# Minibinder swaps against a Vitrella brassicaformis ankyrin repeat protein

Target, an ankyrin repeat protein from Vitrella brassicaformis (possibly one domain of it): MADEYEVVEALFKAAEKGECASVTQMIKTHGVAILDKRNDSGNTPFLAALDEVGAMQVMYDAYGPSILKQTDKLGRTAMHEAALLGKLAAVNQLLEWDPKLIDARDITDTAKRRTLTHRPLRAA

Starting minibinder: MLTRRDRQILIAILRTRLYDYRISRGEDPEDVAAELDALSDEEIERRAEEHAPEALEYIRRRREERR

All structures and binding outcomes here came from computed models of the complex, and none was measured.

## Helix 1 and the target's hydrophobic patch

The first design combined Gln8→Glu in the binder's helix 1 with Glu54→Val in helix 4, and was predicted to bind far more weakly than the start. Gln8 had rested on the target's Ile102, while Glu54 had only grazed its Gly86 and Leu88. The new complex could not be modelled reliably, and the effects of the two swaps could not be separated.

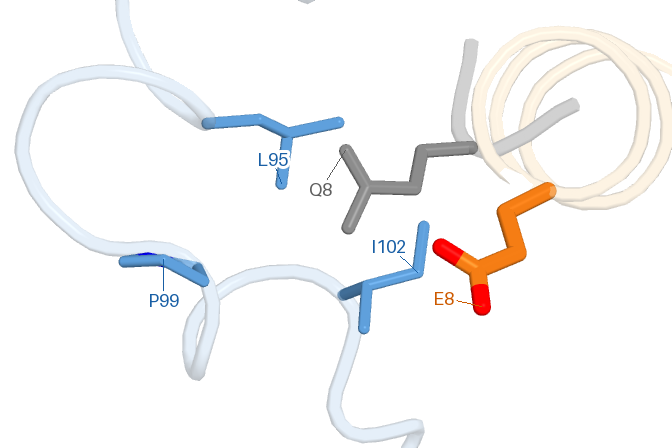
Gln8→Glu near the target's Leu95, Pro99 and Ile102, with the old side chain gray, the new one orange and target residues blue. The close-ups each come from a single predicted structure, whose polar contacts are dashed; some don't hold up in repeat predictions, and the text doesn't count them.

Ile13→Tyr, also in helix 1, was predicted to be harmful. Isoleucine had packed against the target's Ala83 and Leu88. Tyrosine kept both and reached Gly86, while the binder's Ala12 and Ala33 picked up the target's Leu95 and Arg105, respectively. The added contacts did not explain the result, though a large ring may have fitted this spot poorly.

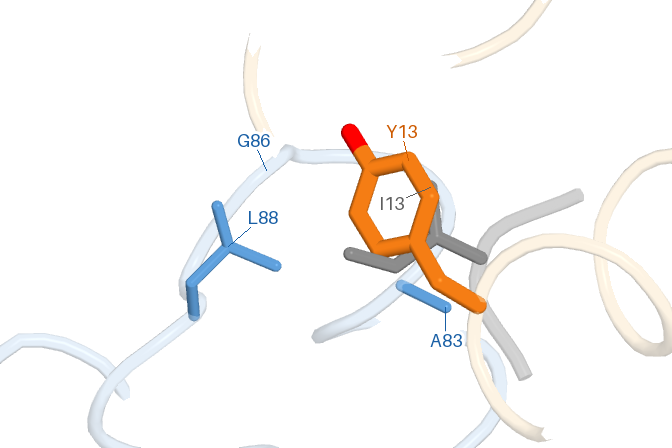
Ile13→Tyr with the target's Ala83, Gly86 and Leu88.

With Ala12→Leu, the binder was predicted to bind much more weakly. The small helix 1 alanine had sat just within reach of the target's Met79, Ala83, Val91 and Ile102. Leucine left no trustworthy pose to inspect. It suited that hydrophobic setting chemically, but may have been too long for the space.

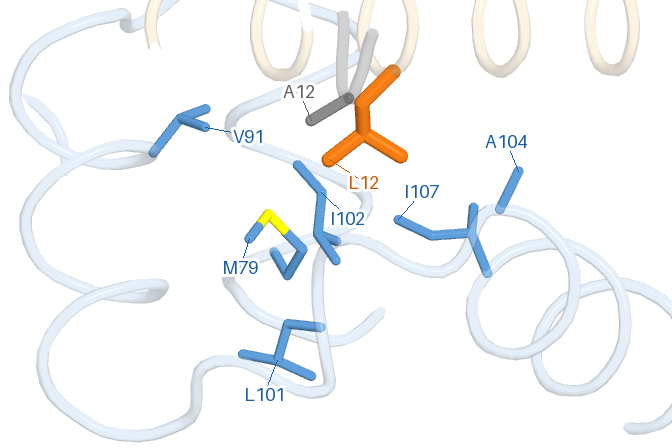
Ala12→Leu among the target's Met79, Val91, Leu101, Ile102, Ala104 and Ile107.

Ile13→Val was predicted to be helpful, and this design replaced the start as the running best. Valine kept the target's Ala83 but let go of Leu88. The binder's Ala12 now packed against the target's Met79, although Arg5 lost its hydrogen bond to the backbone of the target's Asn92. Together with the tyrosine result, this suggested that less bulk at position 13 let the helix seat better.

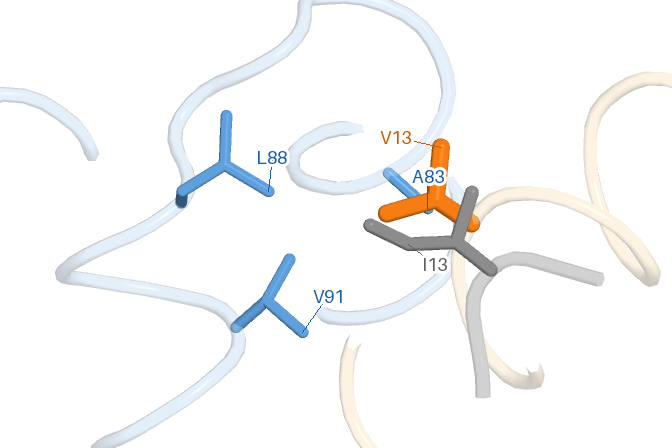
Ile13→Val with the target's Ala83, Leu88 and Val91.

## Helix 4 and the surface around the target's Leu88

Tyr58→Val was predicted to bind far more weakly than the running best. From helix 4, the tyrosine had lain across the target's Leu88, Ala89 and Asn92. Valine touched only Leu88, apparently too short to cover the rest.

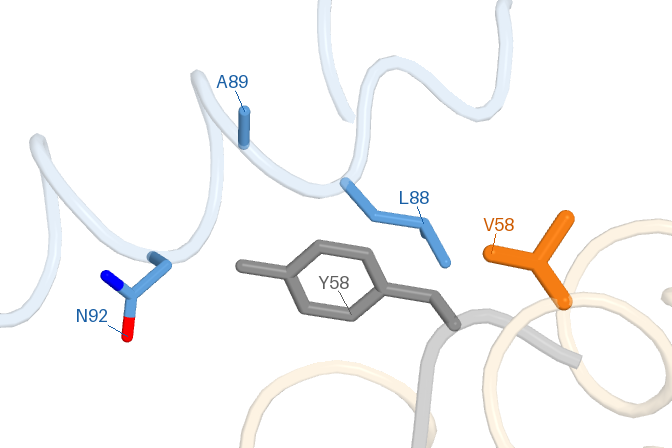
Tyr58→Val beside the target's Leu88, Ala89 and Asn92.

A longer replacement, Tyr58→Leu, was predicted to be harmful, though less severely. Leucine likewise held on to the target's Leu88 and lost Ala89 and Asn92. Hydrophobic character alone did not seem to substitute for the reach and flat face of the ring.

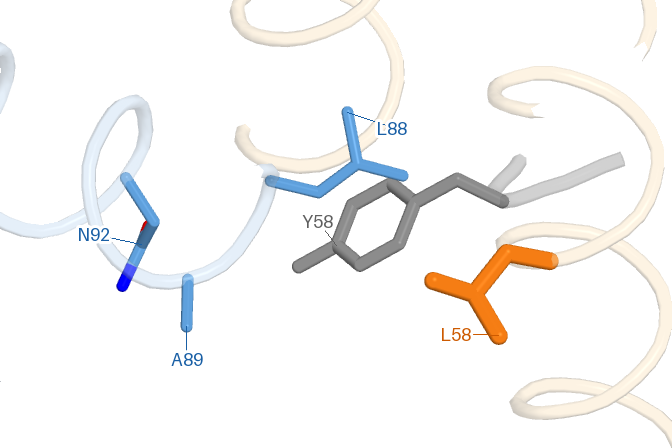
Tyr58→Leu with the target's Leu88, Ala89 and Asn92.

For Tyr58→Ile, the prediction was much weaker binding. Again only the contact with the target's Leu88 survived at this position. The binder also shifted, bringing its Ile9 onto Leu88 and taking its Ala12 off the target's Met79. Isoleucine and valine both branch at the beta carbon, which helices tolerate less well, and that may be why they fared worse than leucine.

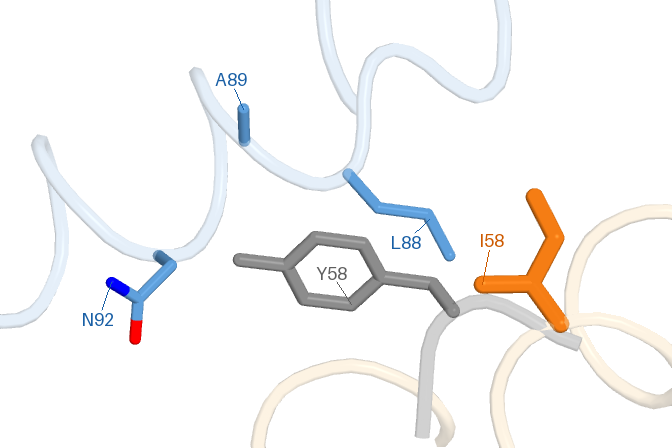
Tyr58→Ile against the target's Leu88, Ala89 and Asn92.

## Polar positions on helix 1 and the following loop

Gln8→Asp together with Glu27→Thr was predicted to be harmless, with no clear gain, so neither swap was kept. The pose moved, but aspartate rested on the target's Ile102 as glutamine had. Position 27, in a binder loop, had no lasting target contact with either residue. A negative charge at position 8 was therefore tolerable in this pairing, and seemed insufficient to explain the first design's outcome.

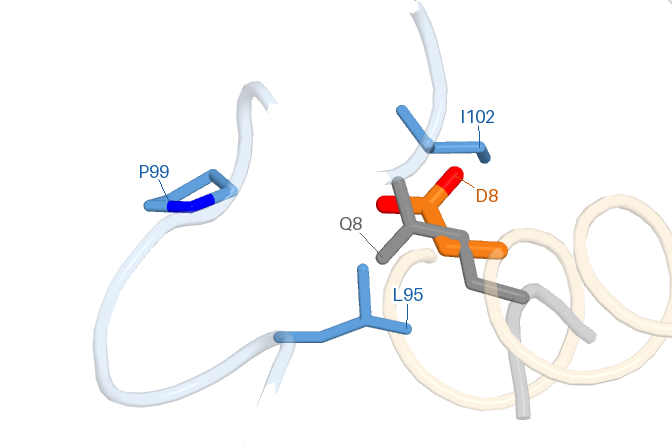
Gln8→Asp near the target's Leu95, Pro99 and Ile102.

Arg17→Gln in helix 1 was predicted to be very harmful. In the running best, arginine packed against the target's Leu84 and hydrogen-bonded to the backbone of Ala83 and Leu84. With glutamine, the binder had no dependable placement. Backbone carbonyls are good partners for arginine's charged tip, and the shorter, neutral amide probably could not replace it.

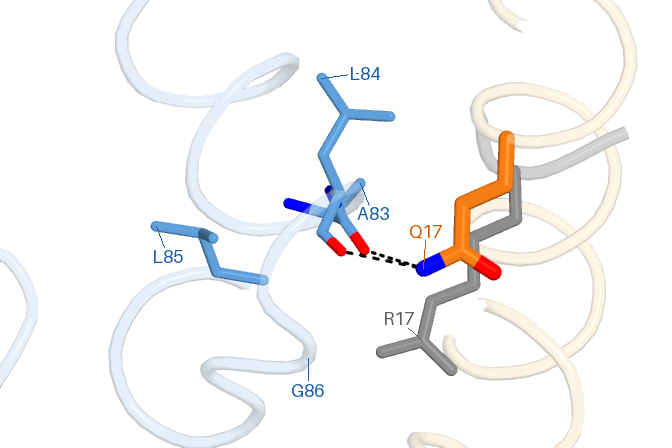
Arg17→Gln beside the target's Ala83, Leu84, Leu85 and Gly86.

Predicted binding stayed about level with Arg5→Lys, near the beginning of helix 1. Lysine preserved the salt bridge to the target's Glu96, the hydrogen bond to Asn92 and the packing on Leu95 and Glu96. It also packed on Asn92 and bonded to its backbone. Elsewhere, the binder's Val13 gained the target's Val91, while Arg15 lost its bond to the backbone of the target's Ile102. Either long, positive side chain seemed to serve, and Arg5 stayed.

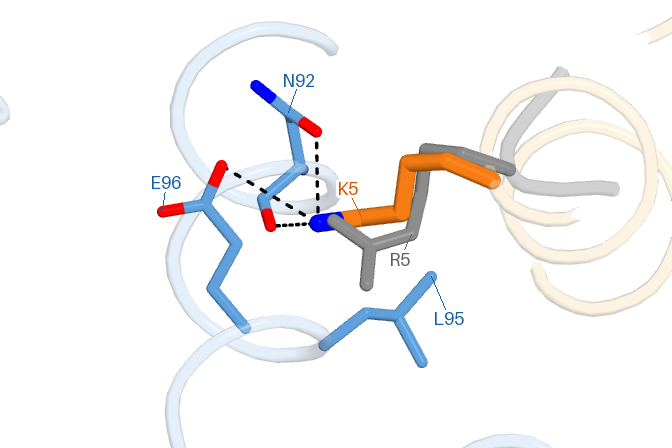
Arg5→Lys with the target's Asn92, Leu95 and Glu96.

The loop swap Asp31→Asn was also predicted to be neutral and was not carried forward. Neither residue touched the target consistently, which probably explained why removing the charge mattered little. A new contact between the binder's Ala12 and the target's Ile102 brought no evident benefit.

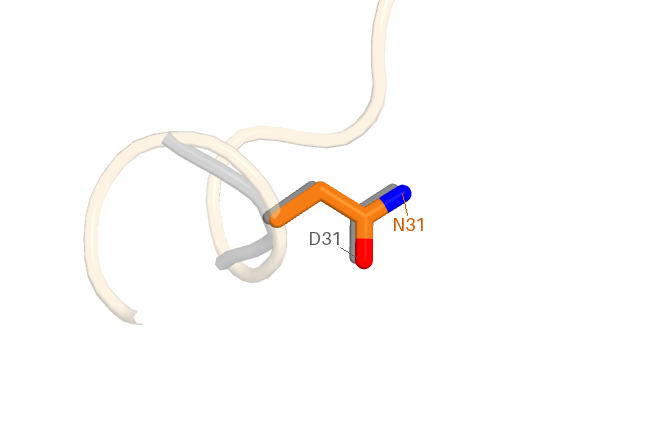
Asp31→Asn, with the old binder overlaid on the new pose and no target residue near enough to draw.

The design carrying Arg17→Met was predicted to bind far more weakly. Methionine merely brushed the target's Ala83, giving up the backbone hydrogen bonds and the packing on Leu84. The binder shifted, and its Ala12 left the target's Met79. Methionine offers length without a hydrogen-bond donor, and glutamine a donor with less length and no charge, so the site appeared to need arginine's combination.

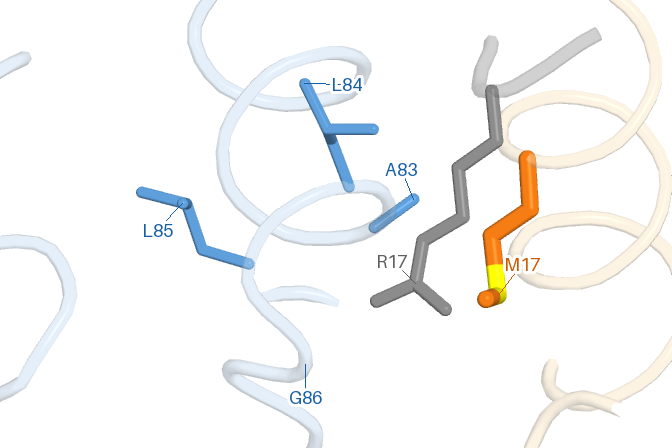
Arg17→Met next to the target's Ala83, Leu84, Leu85 and Gly86.

## Around the target's Arg76, Met79 and His80

Asp20→Glu, further along helix 1, was predicted to bind more tightly and joined Val13 in the running best. Aspartate had formed salt bridges with the target's Arg76 and Arg114, hydrogen-bonded to His80 and packed on Leu84. Glutamate retained only the Arg76 bridge and the Leu84 packing, so the contacts did not account for the gain. Its extra reach or its greater preference for helices may have contributed.

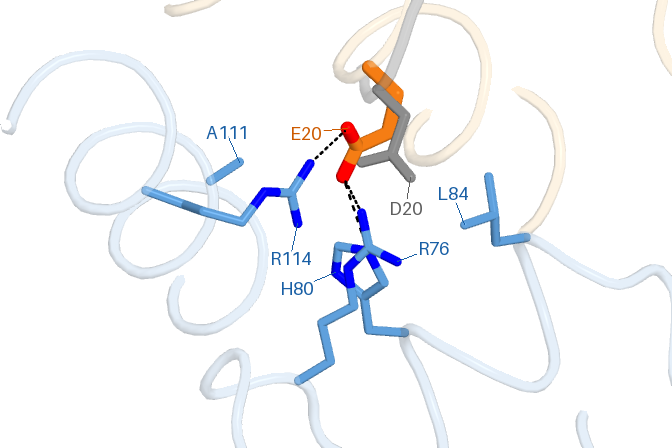
Asp20→Glu with the target's Arg76, His80, Leu84, Ala111 and Arg114.

Pairing Ala12→Pro with Tyr58→Phe was predicted to be very harmful. Proline packed against the target's Met79 and Ile102, which alanine had only skimmed. Phenylalanine kept the target's Leu88 and Ala89 but lost Asn92, and the pose changed. Proline may have distorted helix 1, or the missing tyrosine hydroxyl may have mattered, but this design could not distinguish the two.

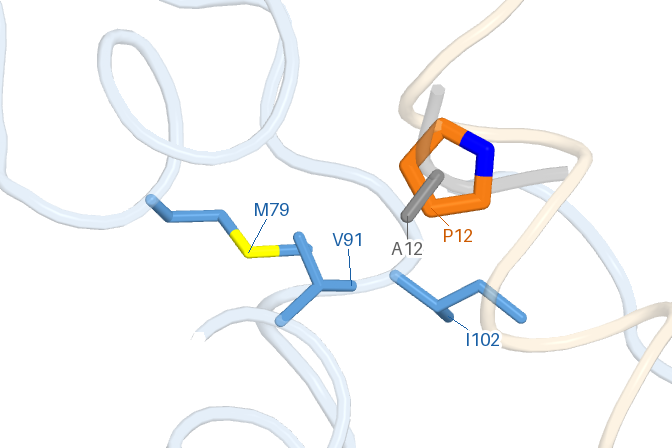
Ala12→Pro near the target's Met79, Val91 and Ile102.

Glu30→Lys was predicted to be harmless but no improvement, and the running best stood. This loop glutamate had made only glancing contact with the target's Lys112, and lysine found no stable partner. The binder's Glu20 gained packing on the target's His80. Position 30 seemed too peripheral for even a charge reversal to matter.

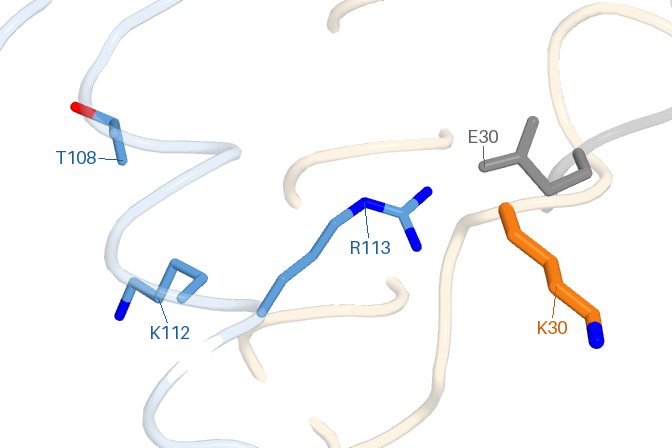
Glu30→Lys with the target's Thr108, Lys112 and Arg113.

Two helix 1 swaps, Ala12→Val and Arg15→Gly, together gave a design predicted to bind more tightly, and both entered the running best. Valine packed against the target's Met79 and Ile102, turning alanine's marginal contacts into closer ones. Glycine gave up arginine's hydrogen bond to the Ile102 backbone and only grazed the target's Ala104.

One turn along the helix, the binder's Tyr19 gained packing on the target's His80 and Ala104 and a hydrogen bond to Thr110. Valine may have filled a small hollow, and removing arginine may have made room for the tyrosine. Neither swap was tried alone, so the credit belonged to the pair.

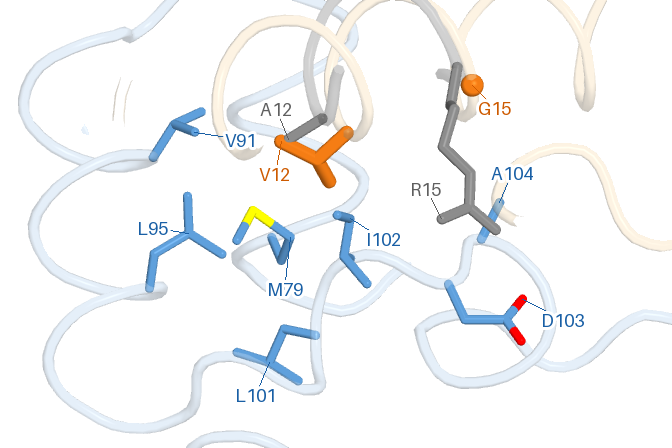
Ala12→Val and Arg15→Gly with the target's Met79, Val91, Leu95, Leu101, Ile102, Asp103 and Ala104.

Much weaker binding was predicted for Glu20→Leu. In the running best, glutamate now formed salt bridges with the target's Arg76 and Arg113, hydrogen-bonded to His80, and packed on His80 and Leu84. Leucine kept only Leu84, and the binder's Tyr19 lost its hold on the target's His80 and Thr110. An unfavorable approach between the binder's Asp31 and the target's Asp103 also disappeared, without making up the difference. This arginine-rich area appeared to need an acidic partner.

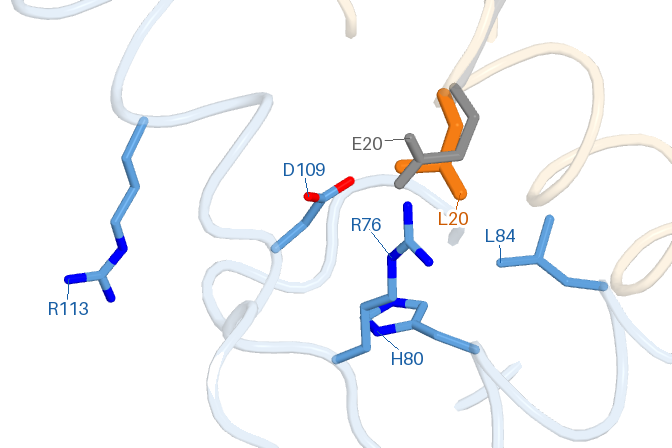
Glu20→Leu among the target's Arg76, His80, Leu84, Asp109 and Arg113.

## The two ends of helix 1

Ile23→Arg was predicted to be harmful. Isoleucine had lightly touched the target's Arg113, Arg114 and Thr117, whereas arginine placed a positive charge close to the target's Arg76. The binder moved, and its Tyr19 came away from the target's His80, Ala104 and Arg105. Charge repulsion was a plausible cause, consistent with the preference for an acid at nearby position 20.

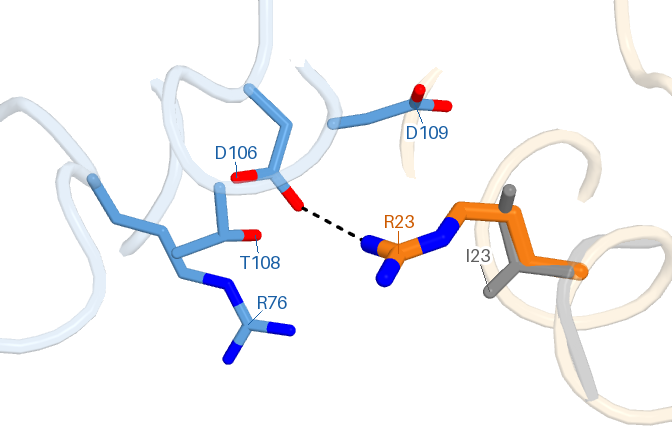
Ile23→Arg, with the old binder overlaid on the new pose, shown with the target's Arg76, Asp106, Thr108 and Asp109.

The design with Gln8→Val and Ile9→Leu was predicted to bind far more weakly. Valine kept the target's Ile102 and added Leu95, while leucine packed on Val91 and Asn92 as isoleucine had. However, the pose shifted, and the binder's Arg5, Val12 and Tyr19 lost their respective contacts with the target's Leu95, Ile102 and His80. The altered shapes may have unseated the helix, but neither swap could be singled out.

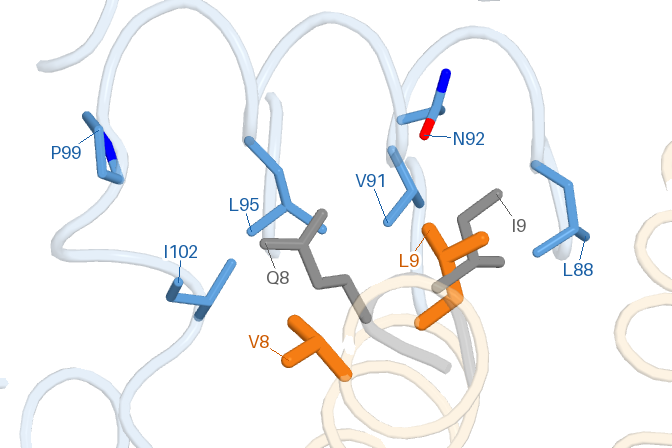
Gln8→Val and Ile9→Leu with the target's Leu88, Val91, Asn92, Leu95, Pro99 and Ile102.

## The interface as a whole

The best design overall carried Ala12→Val, Ile13→Val, Arg15→Gly and Asp20→Glu. It was predicted to bind far more tightly than the start, with a confidently modelled interface.

Its sequence: MLTRRDRQILIVVLGTRLYEYRISRGEDPEDVAAELDALSDEEIERRAEEHAPEALEYIRRRREERR

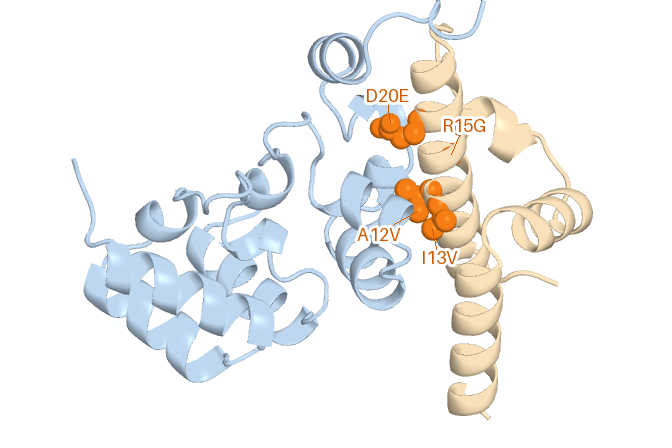
The whole final complex, with the target pale blue, the binder pale orange and the side chains that differ from the start as orange spheres.

The predictions favored a binder whose helix 1 met the target's Met79, Ala83, Val91 and Ile102 with compact hydrophobic side chains. Valine suited position 13, and valine at 12 did well alongside glycine at 15, with Tyr19 lying against the target's His80 and Ala104. Ile9 and Ile11 extended the packing, though neither was tested alone.

Around that core, the models favored arginine at 17 for the target's Ala83 and Leu84 backbone, and an acid at 20, preferably glutamate, facing the target's Arg76. Arginine or lysine at 5 paired with the target's Glu96. On helix 4, Tyr58 spanned the target's Leu88, Ala89 and Asn92. Loop positions 27, 30 and 31 tolerated the swaps tried.

The predictions argued against bulky residues such as leucine at 12 or tyrosine at 13, aliphatic residues at 58, removing the charge at 17 or 20, and adding a positive charge at 23 near the target's arginines.